Reading the mutations of a nanobody designed against gentisate 1,2-dioxygenase

The target is gentisate 1,2-dioxygenase from Pseudomonadota, possibly just one domain of the enzyme. The site is a patch of strands and neighboring loops.

Target sequence: MQLLPKGFASRVARTTDSTIYHVVEGSGQVTIGNETFHFTAKDIFVVPTWHGVSFQTTEDTVLFSFSDKPVQEALGLFREARY

Starting nanobody: QVQLQESGGGLVMTGGSLRLSCAVSGRIPSNIALAWFRQAPGKEREFVSGMQWDVGLTYSADSVKDRFTISRDKTKNTVYLQMNSLKPEDTAVYYCAAANYDEYINLNRKEEFDYWGQGTQVTVSS

Structure prediction before any mutation:
Amino acid sequence: MQLLPKGFASRVARTTDSTIYHVVEGSGQVTIGNETFHFTAKDIFVVPTWHGVSFQTTEDTVLFSFSDKPVQEALGLFREARY
Amino acid sequence: QVQLQESGGGLVMTGGSLRLSCAVSGRIPSNIALAWFRQAPGKEREFVSGMQWDVGLTYSADSVKDRFTISRDKTKNTVYLQMNSLKPEDTAVYYCAAANYDEYINLNRKEEFDYWGQGTQVTVSS
Repeated sequence: MQLLPKGFASRVARTTDSTIYHVVEGSGQVTIGNETFHFTAKDIFVVPTWHGVSFQTTEDTVLFSFSDKPVQEALGLFREARY
Repeated sequence: QVQLQESGGGLVMTGGSLRLSCAVSGRIPSNIALAWFRQAPGKEREFVSGMQWDVGLTYSADSVKDRFTISRDKTKNTVYLQMNSLKPEDTAVYYCAAANYDEYINLNRKEEFDYWGQGTQVTVSS
């Protein structure tokens, strides 16, 4: 679970895992690959493998996420790039 | 090192519009945030509007989000602040600020920003 205060911006990064995000509360924008999406409470979105992701909150935001990262790390497959 | 130079300030009547420019020079990293702050006489410098340079995501203070728009032109290395429906309370020195950040930045916090311009005066008359 991630707590992101209003006005937070994240560095663009991409990883080999796939991640499902659930917006528990809050609102903002997320860029996934070449597309930007607005999110609000109760939204669910997926960041597929090796897609760049960056968040920017417009309200205090609580995110839950789940990914296959632990499996990839155990198999030596996890890779990361930060921009 | 990033250097910032503001321009476009001036005197404008209530209800008018003004567009500020901030020329960004020097070595510009991809993970740089740009923001406008303002300081009225006797007040603390406060956040107005900011953006992530690379992806172009923007964020504005609630007090101005319906009237002010931040934008950028990557080919000119310039950040703009379009100010519409100006009010006397918008009178302040407007500063362009920049920060190179690692994972996250709180755009609201002036302490997060390492580089500042000299400021440009905006005066809104009634």

Numbering runs sequentially along each chain, without an antibody scheme. All structures and binding outcomes here are computed predictions, and none comes from an assay.

At the start, the binder's CDR3 loop runs along target residues Lys6 to Arg11, making backbone hydrogen bonds there and salt bridges with target Arg11 and Arg82. CDR2 covers the area around target Gln29 and Gln56. Each trial mutates the reference, meaning the best design so far. Mutations always belong to the binder.

Q: What does Y59R+Y101D+N106Q do to the starting design?

A: It is predicted to bind more weakly. Binder Tyr59 in CDR2 packs against target Lys6, Gly7, Gln56 and Thr58, while Tyr101 and Asn106 in CDR3 touch target Arg11 and Phe8. The variant has no reliable pose, so its contacts are unknown. Trading aromatic rings for charges may cost packing.

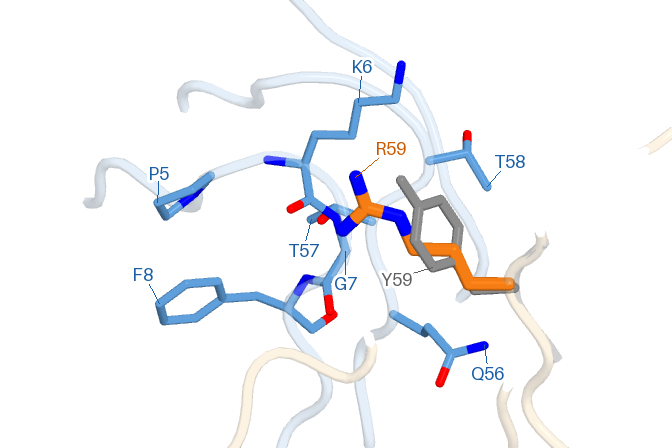
Y59R, overlaid on the earlier pose near target Lys6, Gly7 and Thr58, with the old side chain gray, the new one orange and target residues blue. Dashes in these pictures mark polar contacts in a single prediction; the text follows the consensus of the predictions, so the two can differ.

Q: How does T58A+Y59V+Y101N fare?

A: Weaker binding is predicted, with an uncertain pose. Binder Thr58 bonds to target Gln29 and Gln56 through its backbone, which alanine could also do. The smaller replacements for the tyrosines are likelier suspects.

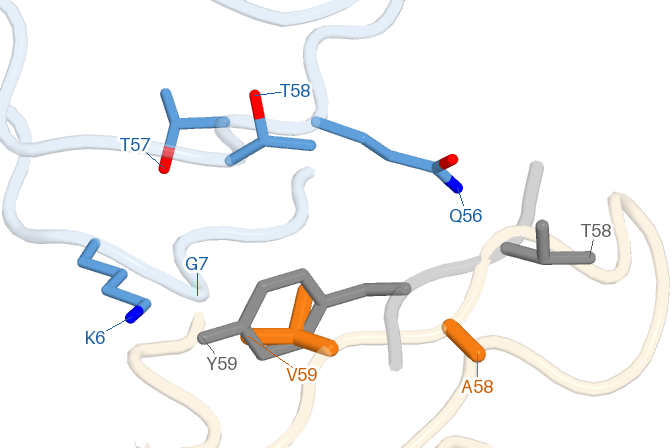
Y59V and T58A near target Lys6, Gly7 and Gln56.

Q: What follows from S30R+Y101F+N108Q?

A: This variant is predicted to bind more tightly and becomes the reference. In CDR1, binder Arg30 packs against target Tyr83, which serine only grazed. Phe101 keeps the ring against target Arg11, reaches Ser10 and adds a backbone hydrogen bond to Arg11. Gln108 retains the bond to the backbone of target Lys6 and also touches Gly7.

Elsewhere, binder Thr58 loses its bond to target Gln56, and binder Asp62 no longer sits near the like charge of target Glu59. Broader packing may explain the gain, but no single mutation can be credited.

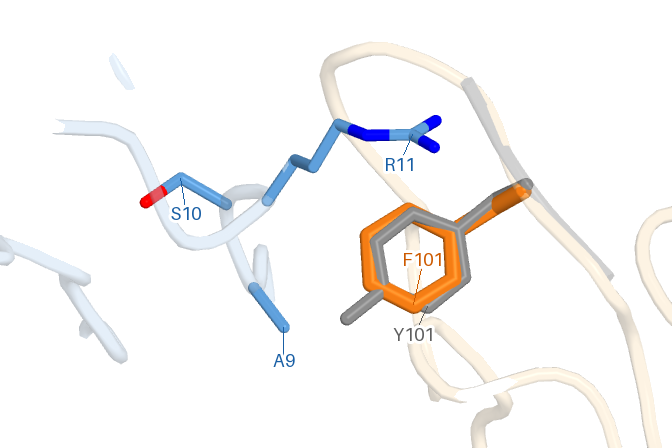
Y101F beside target Ala9, Ser10 and Arg11.

Q: What happens with I105M+N106D+L107Y?

A: The prediction is much weaker binding, with no trustworthy pose. Binder Ile105 and Leu107 pair backbone to backbone with target Ala9 and Gly7. New side chain shapes could disturb that pairing, and Asp106 would bring a charge beside the nonpolar target Phe8.

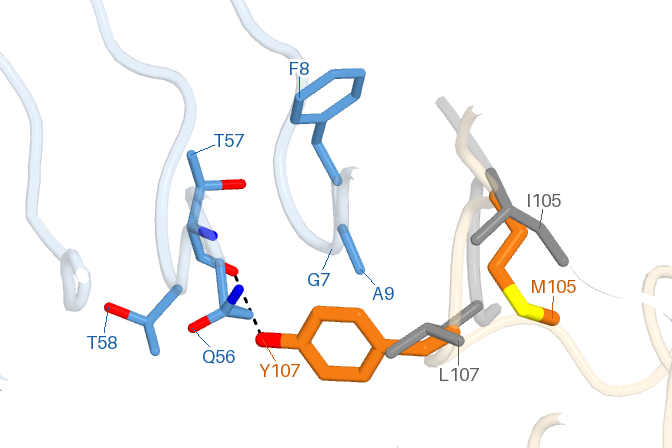
L107Y and I105M along target Gly7, Phe8 and Ala9.

Q: And N31Q+L57Q+N106Y?

A: This one is predicted to bind far more weakly. Binder Asn31 rests on target Arg11, Leu57 on Gln29 and Gln56, and Asn106 on Phe8. The replacements are longer or bulkier and might crowd these spots, though no dependable pose confirms it.

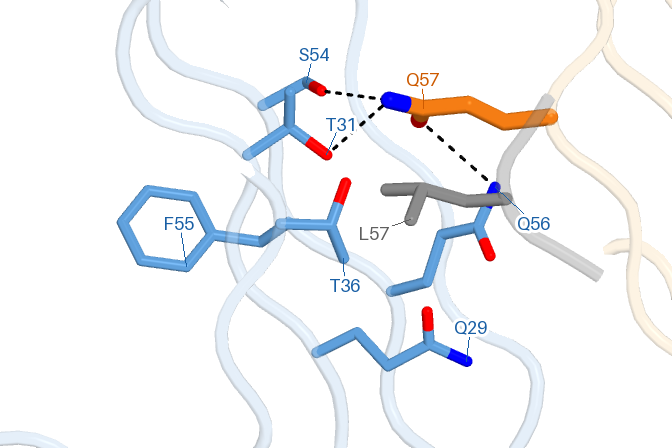
L57Q near target Gln29, Thr31 and Gln56.

Q: What is the effect of D102S+E103Q+L107F?

A: Predicted binding is weaker, and the pose is unresolved. Binder Asp102 forms salt bridges with target Arg11 and Arg82, and Glu103 with Arg82. Neutral side chains cannot replace that charge pairing. Phe107 also adds bulk where leucine meets target Ala9.

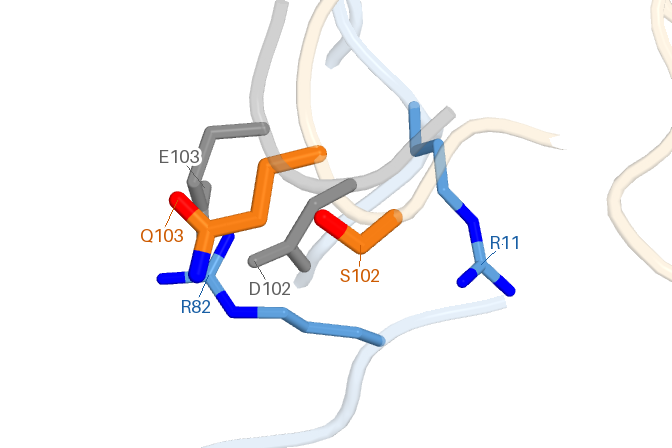
E103Q and D102S with target Arg11 and Arg82.

Q: How does Y59L+F101D+Y104M compare with the reference?

A: It is expected to bind much more weakly and cannot be placed with confidence. Each mutation removes a contacting ring, including binder Tyr104, which packs on target Leu4, Phe8 and Ser10 and hydrogen-bonds to Gln2. Aspartate at 101 could in principle pair with target Arg11, but neither variant carrying it improves.

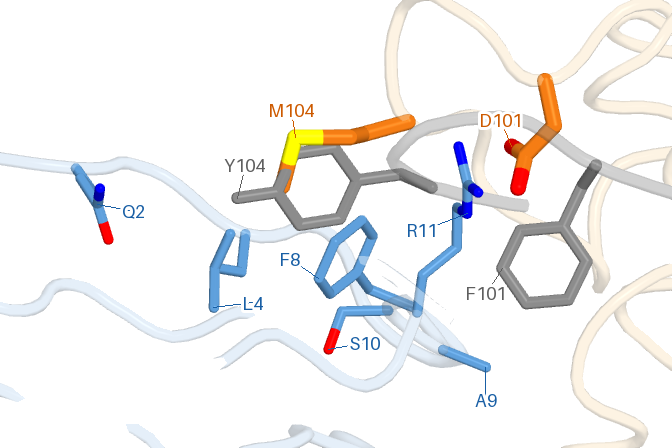
Y104M and F101D near target Phe8, Ser10 and Arg11.

Q: What comes of D54W+F101L+D102S?

A: Much weaker binding is predicted, without a settled pose. Binder Asp54 only brushes target Val12, and tryptophan would need far more room. The other mutations remove the ring and the charge that meet target Arg11, plausibly loosening CDR3.

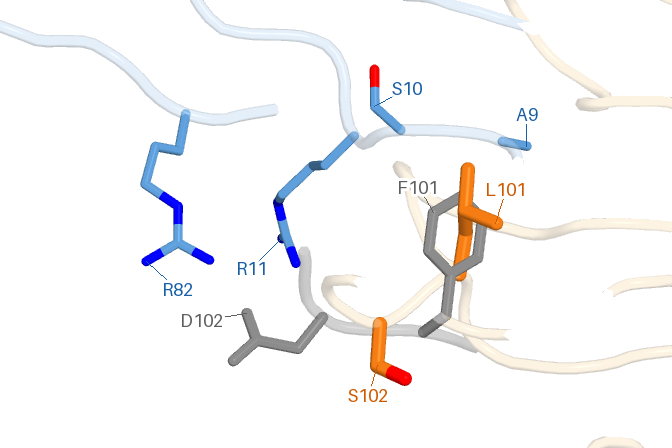
F101L and D102S, overlaid on the earlier pose near target Arg11 and Arg82.

Q: Where does Q52Y+V55H+L107H lead?

A: The variant is predicted to bind far more weakly, and its contacts are uncertain. In CDR2, binder Gln52 touches target Ala9 and hydrogen-bonds to Ser54 and the Phe55 backbone. Binder Val55 and Leu107 rest on target Thr31 and Ala9. Rings now replace all of these side chains, and any of them could be responsible.

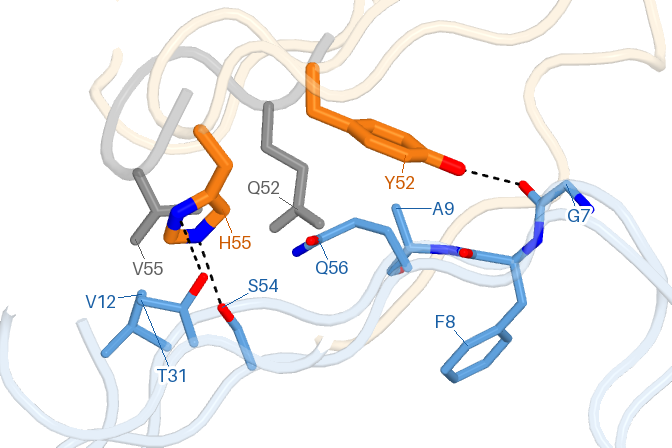
Q52Y and V55H near target Ala9, Thr31 and Ser54.

Q: What does V55T+L57G+N106L do?

A: It is predicted to bind much more tightly and takes over as the reference. Binder Leu106 packs against target Pro5 as well as Phe8, nonpolar partners that should suit leucine better than asparagine. Thr55 keeps valine's contact with target Thr31, while Gly57 gives up most of leucine's contact with Gln29 and Gln56.

Glycine may let CDR2 settle differently. Binder Gln52 gains hydrogen bonds to target Gln56 and the Ser10 backbone, losing the one to Phe55. Binder Tyr59 leaves target Gln56, and binder Asp62 loses its salt bridge with target Lys6. The gain belongs to the combination.

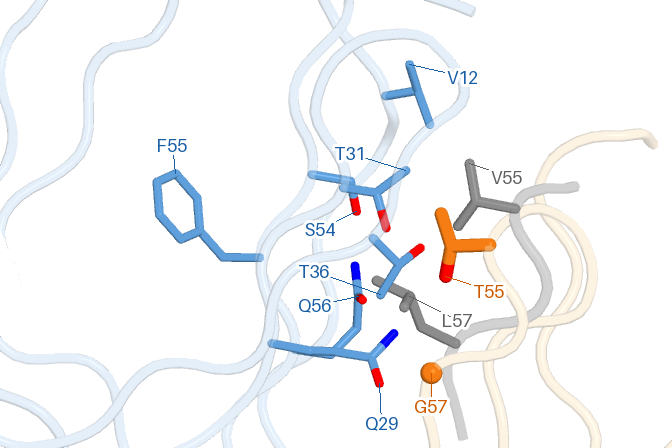
L57G and V55T near target Gln29, Thr31 and Gln56.

Q: What about T55W+L106F+L107K?

A: Binding is predicted to be much weaker, and no clear pose emerges. Tryptophan and phenylalanine may overfill the spots at target Thr31 and at Pro5 and Phe8. Lys107 also puts a charge where the binder pairs with target Gly7 and packs on Ala9.

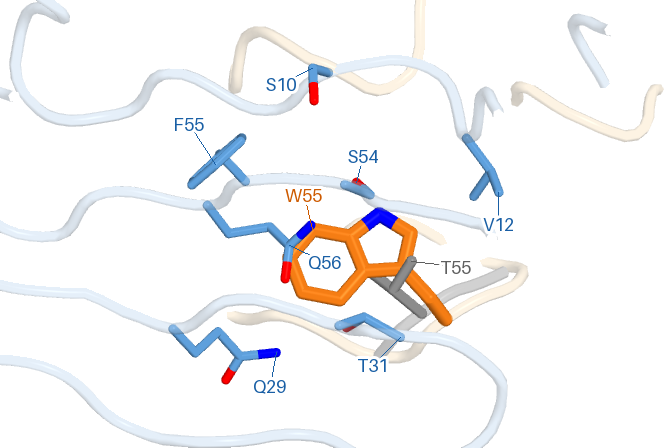
T55W, overlaid on the earlier pose near target Thr31, Ser54 and Gln56.

Q: How does R30W+Y59W+L106M turn out?

A: It too is predicted to bind far more weakly, with its placement in doubt. The original binder residues pack against target Tyr83, the Lys6 region and Phe8, respectively. Their replacements can all pack well in principle, so shape may matter more here than added nonpolar surface.

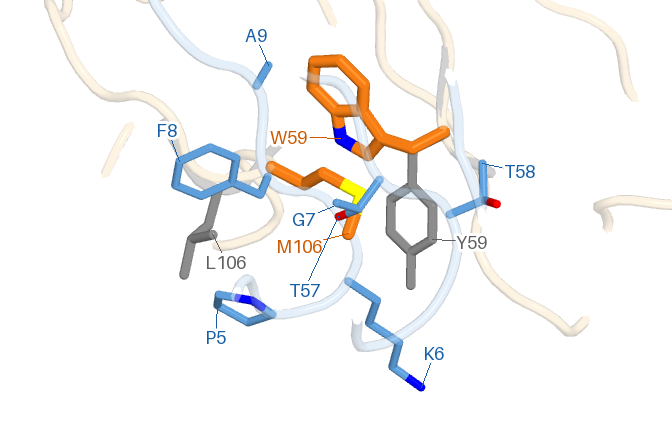
L106M and Y59W, overlaid on the earlier pose near target Pro5, Lys6 and Phe8.

Q: What results from D102N+Y104F+L107I?

A: These conservative mutations are predicted to make binding much weaker. Binder Asn102 hardly touches target Arg11, and aspartate's salt bridges with Arg11 and Arg82 are gone. Phe104 keeps target Phe8 but loses Ser10. Ile107 keeps the backbone bond to target Gly7 but loses Ala9. Binder Arg30, Asn31 and Gln52 also lose packing. The missing charge is a likely contributor, though it is not tested alone.

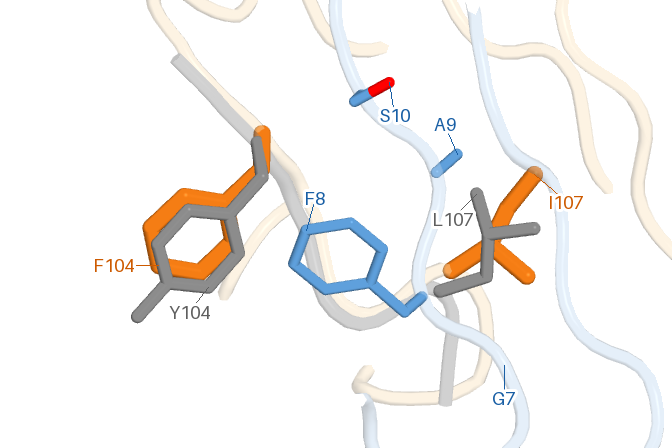
Y104F and L107I along target Gly7 to Ser10.

Q: What does T55Y+G56A+Y59R bring?

A: The variant is expected to bind much more weakly and has no convincing pose. Tyr55 and Ala56 add bulk to CDR2, where threonine meets target Thr31 and glycine skims Gln29. Arg59 replaces a packed ring with a positive charge near target Lys6, which may repel it.

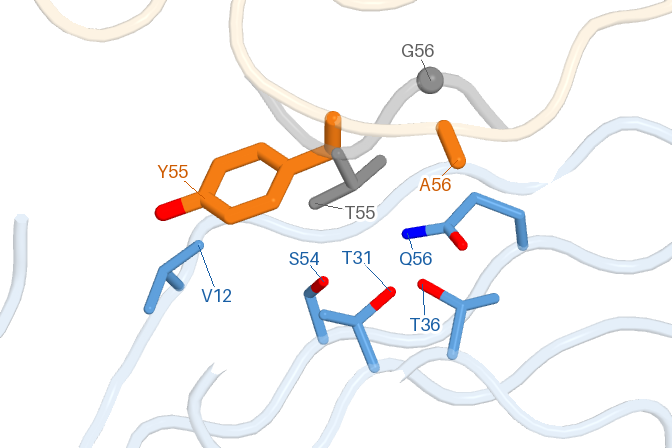
T55Y and G56A near target Thr31, Ser54 and Gln56.

Q: How does Q52Y+N100F+E103D fare?

A: Much tighter binding is predicted, and this becomes the reference. Binder Tyr52 gives up glutamine's hydrogen bonds but packs across target Ala9, Arg11, Val12 and Gln56, and bonds to the Val12 backbone. The shorter Asp103 keeps the salt bridge with target Arg82 and the backbone bond to Arg11. Position 100 makes no lasting target contact before or after.

Binder Thr55 now packs on and hydrogen-bonds to target Gln56, while Phe101 and Tyr104 leave target Ser10 and Asp102 loses its backbone bond to Arg11. The broad reach of Tyr52 is a plausible source of the gain. Its earlier poor showing may reflect the accompanying histidines or the different reference.

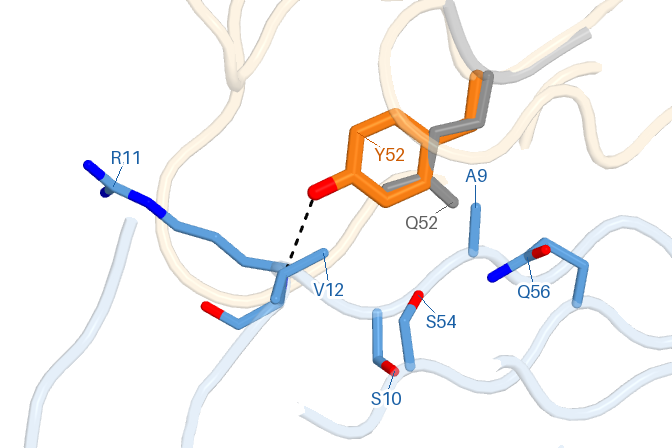
Q52Y among target Ala9, Arg11, Val12 and Gln56.

Q: What happens with R30S+Y52N+F101Y?

A: The design is predicted to bind far more weakly, with an unreliable pose. Binder positions 30 and 101, which face target Tyr83 and Arg11, return to their starting residues. Asn52 is probably too small to span the surface from target Ala9 to Gln56 that tyrosine covers.

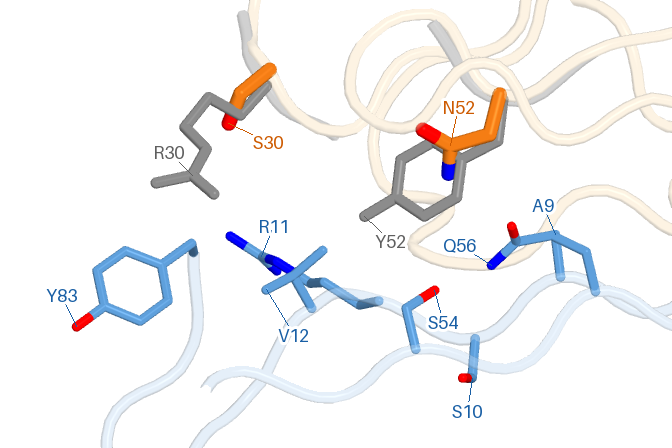
Y52N and R30S, overlaid on the earlier pose near target Arg11, Val12 and Tyr83.

Q: What is the effect of D54E+T58V+D103I?

A: Predicted binding is much weaker. Binder positions 54 and 58 still only graze target Val12 and Thr58. Ile103 keeps the backbone bond to target Arg11 but cannot form the salt bridge with Arg82. That loss is the clearest explanation, even though binder Leu107 regains contact with target Ala9.

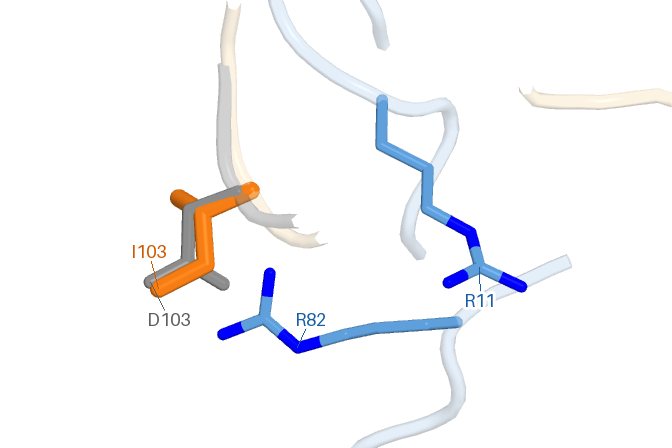
D103I with target Arg11 and Arg82.

The best design overall comes from trial 15 and carries S30R+Q52Y+V55T+L57G+N100F+Y101F+E103D+N106L+N108Q. It is predicted to bind much more tightly than the start, with a confidently modelled interface.

Final sequence: QVQLQESGGGLVMTGGSLRLSCAVSGRIPRNIALAWFRQAPGKEREFVSGMYWDTGGTYSADSVKDRFTISRDKTKNTVYLQMNSLKPEDTAVYYCAAAFFDDYILLQRKEEFDYWGQGTQVTVSS

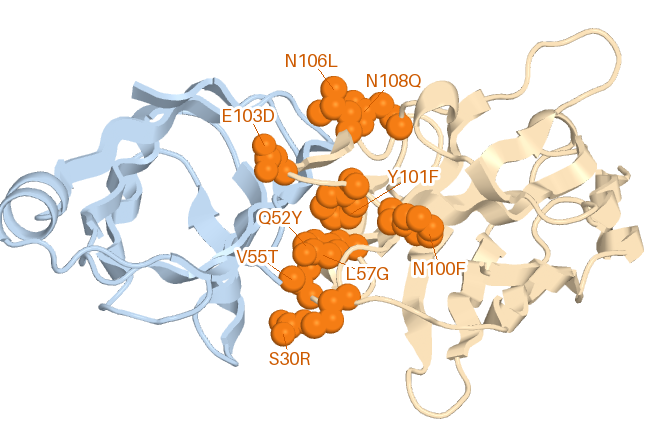
The final complex, with the target pale blue, the binder pale orange and side chains that differ from the start as orange spheres.

The predictions favor a CDR3 whose backbone at 103, 105 and 107 pairs with target Arg11, Ala9 and Gly7. Acidic side chains at binder 102 and 103 suit target Arg11 and Arg82. Around that core, they favor Phe101 against target Arg11, Tyr104 against Phe8, Leu106 against Pro5 and Phe8, and Gln108 bonding to the Lys6 backbone.

In CDR2, the favored pattern is tyrosine at 52 spanning target Ala9, Arg11, Val12 and Gln56, a small threonine at 55 bonding to Gln56, glycine at 57, and tyrosine at 59 over target Lys6, Gly7 and Thr58. In CDR1, Arg30 supplies the length to reach target Tyr83.

Because mutations always come in groups, each preference is an inference. The predictions argue against neutralizing 102 or 103, putting large rings at 55 or 106, removing the ring at 101, or replacing Tyr59 or Leu107.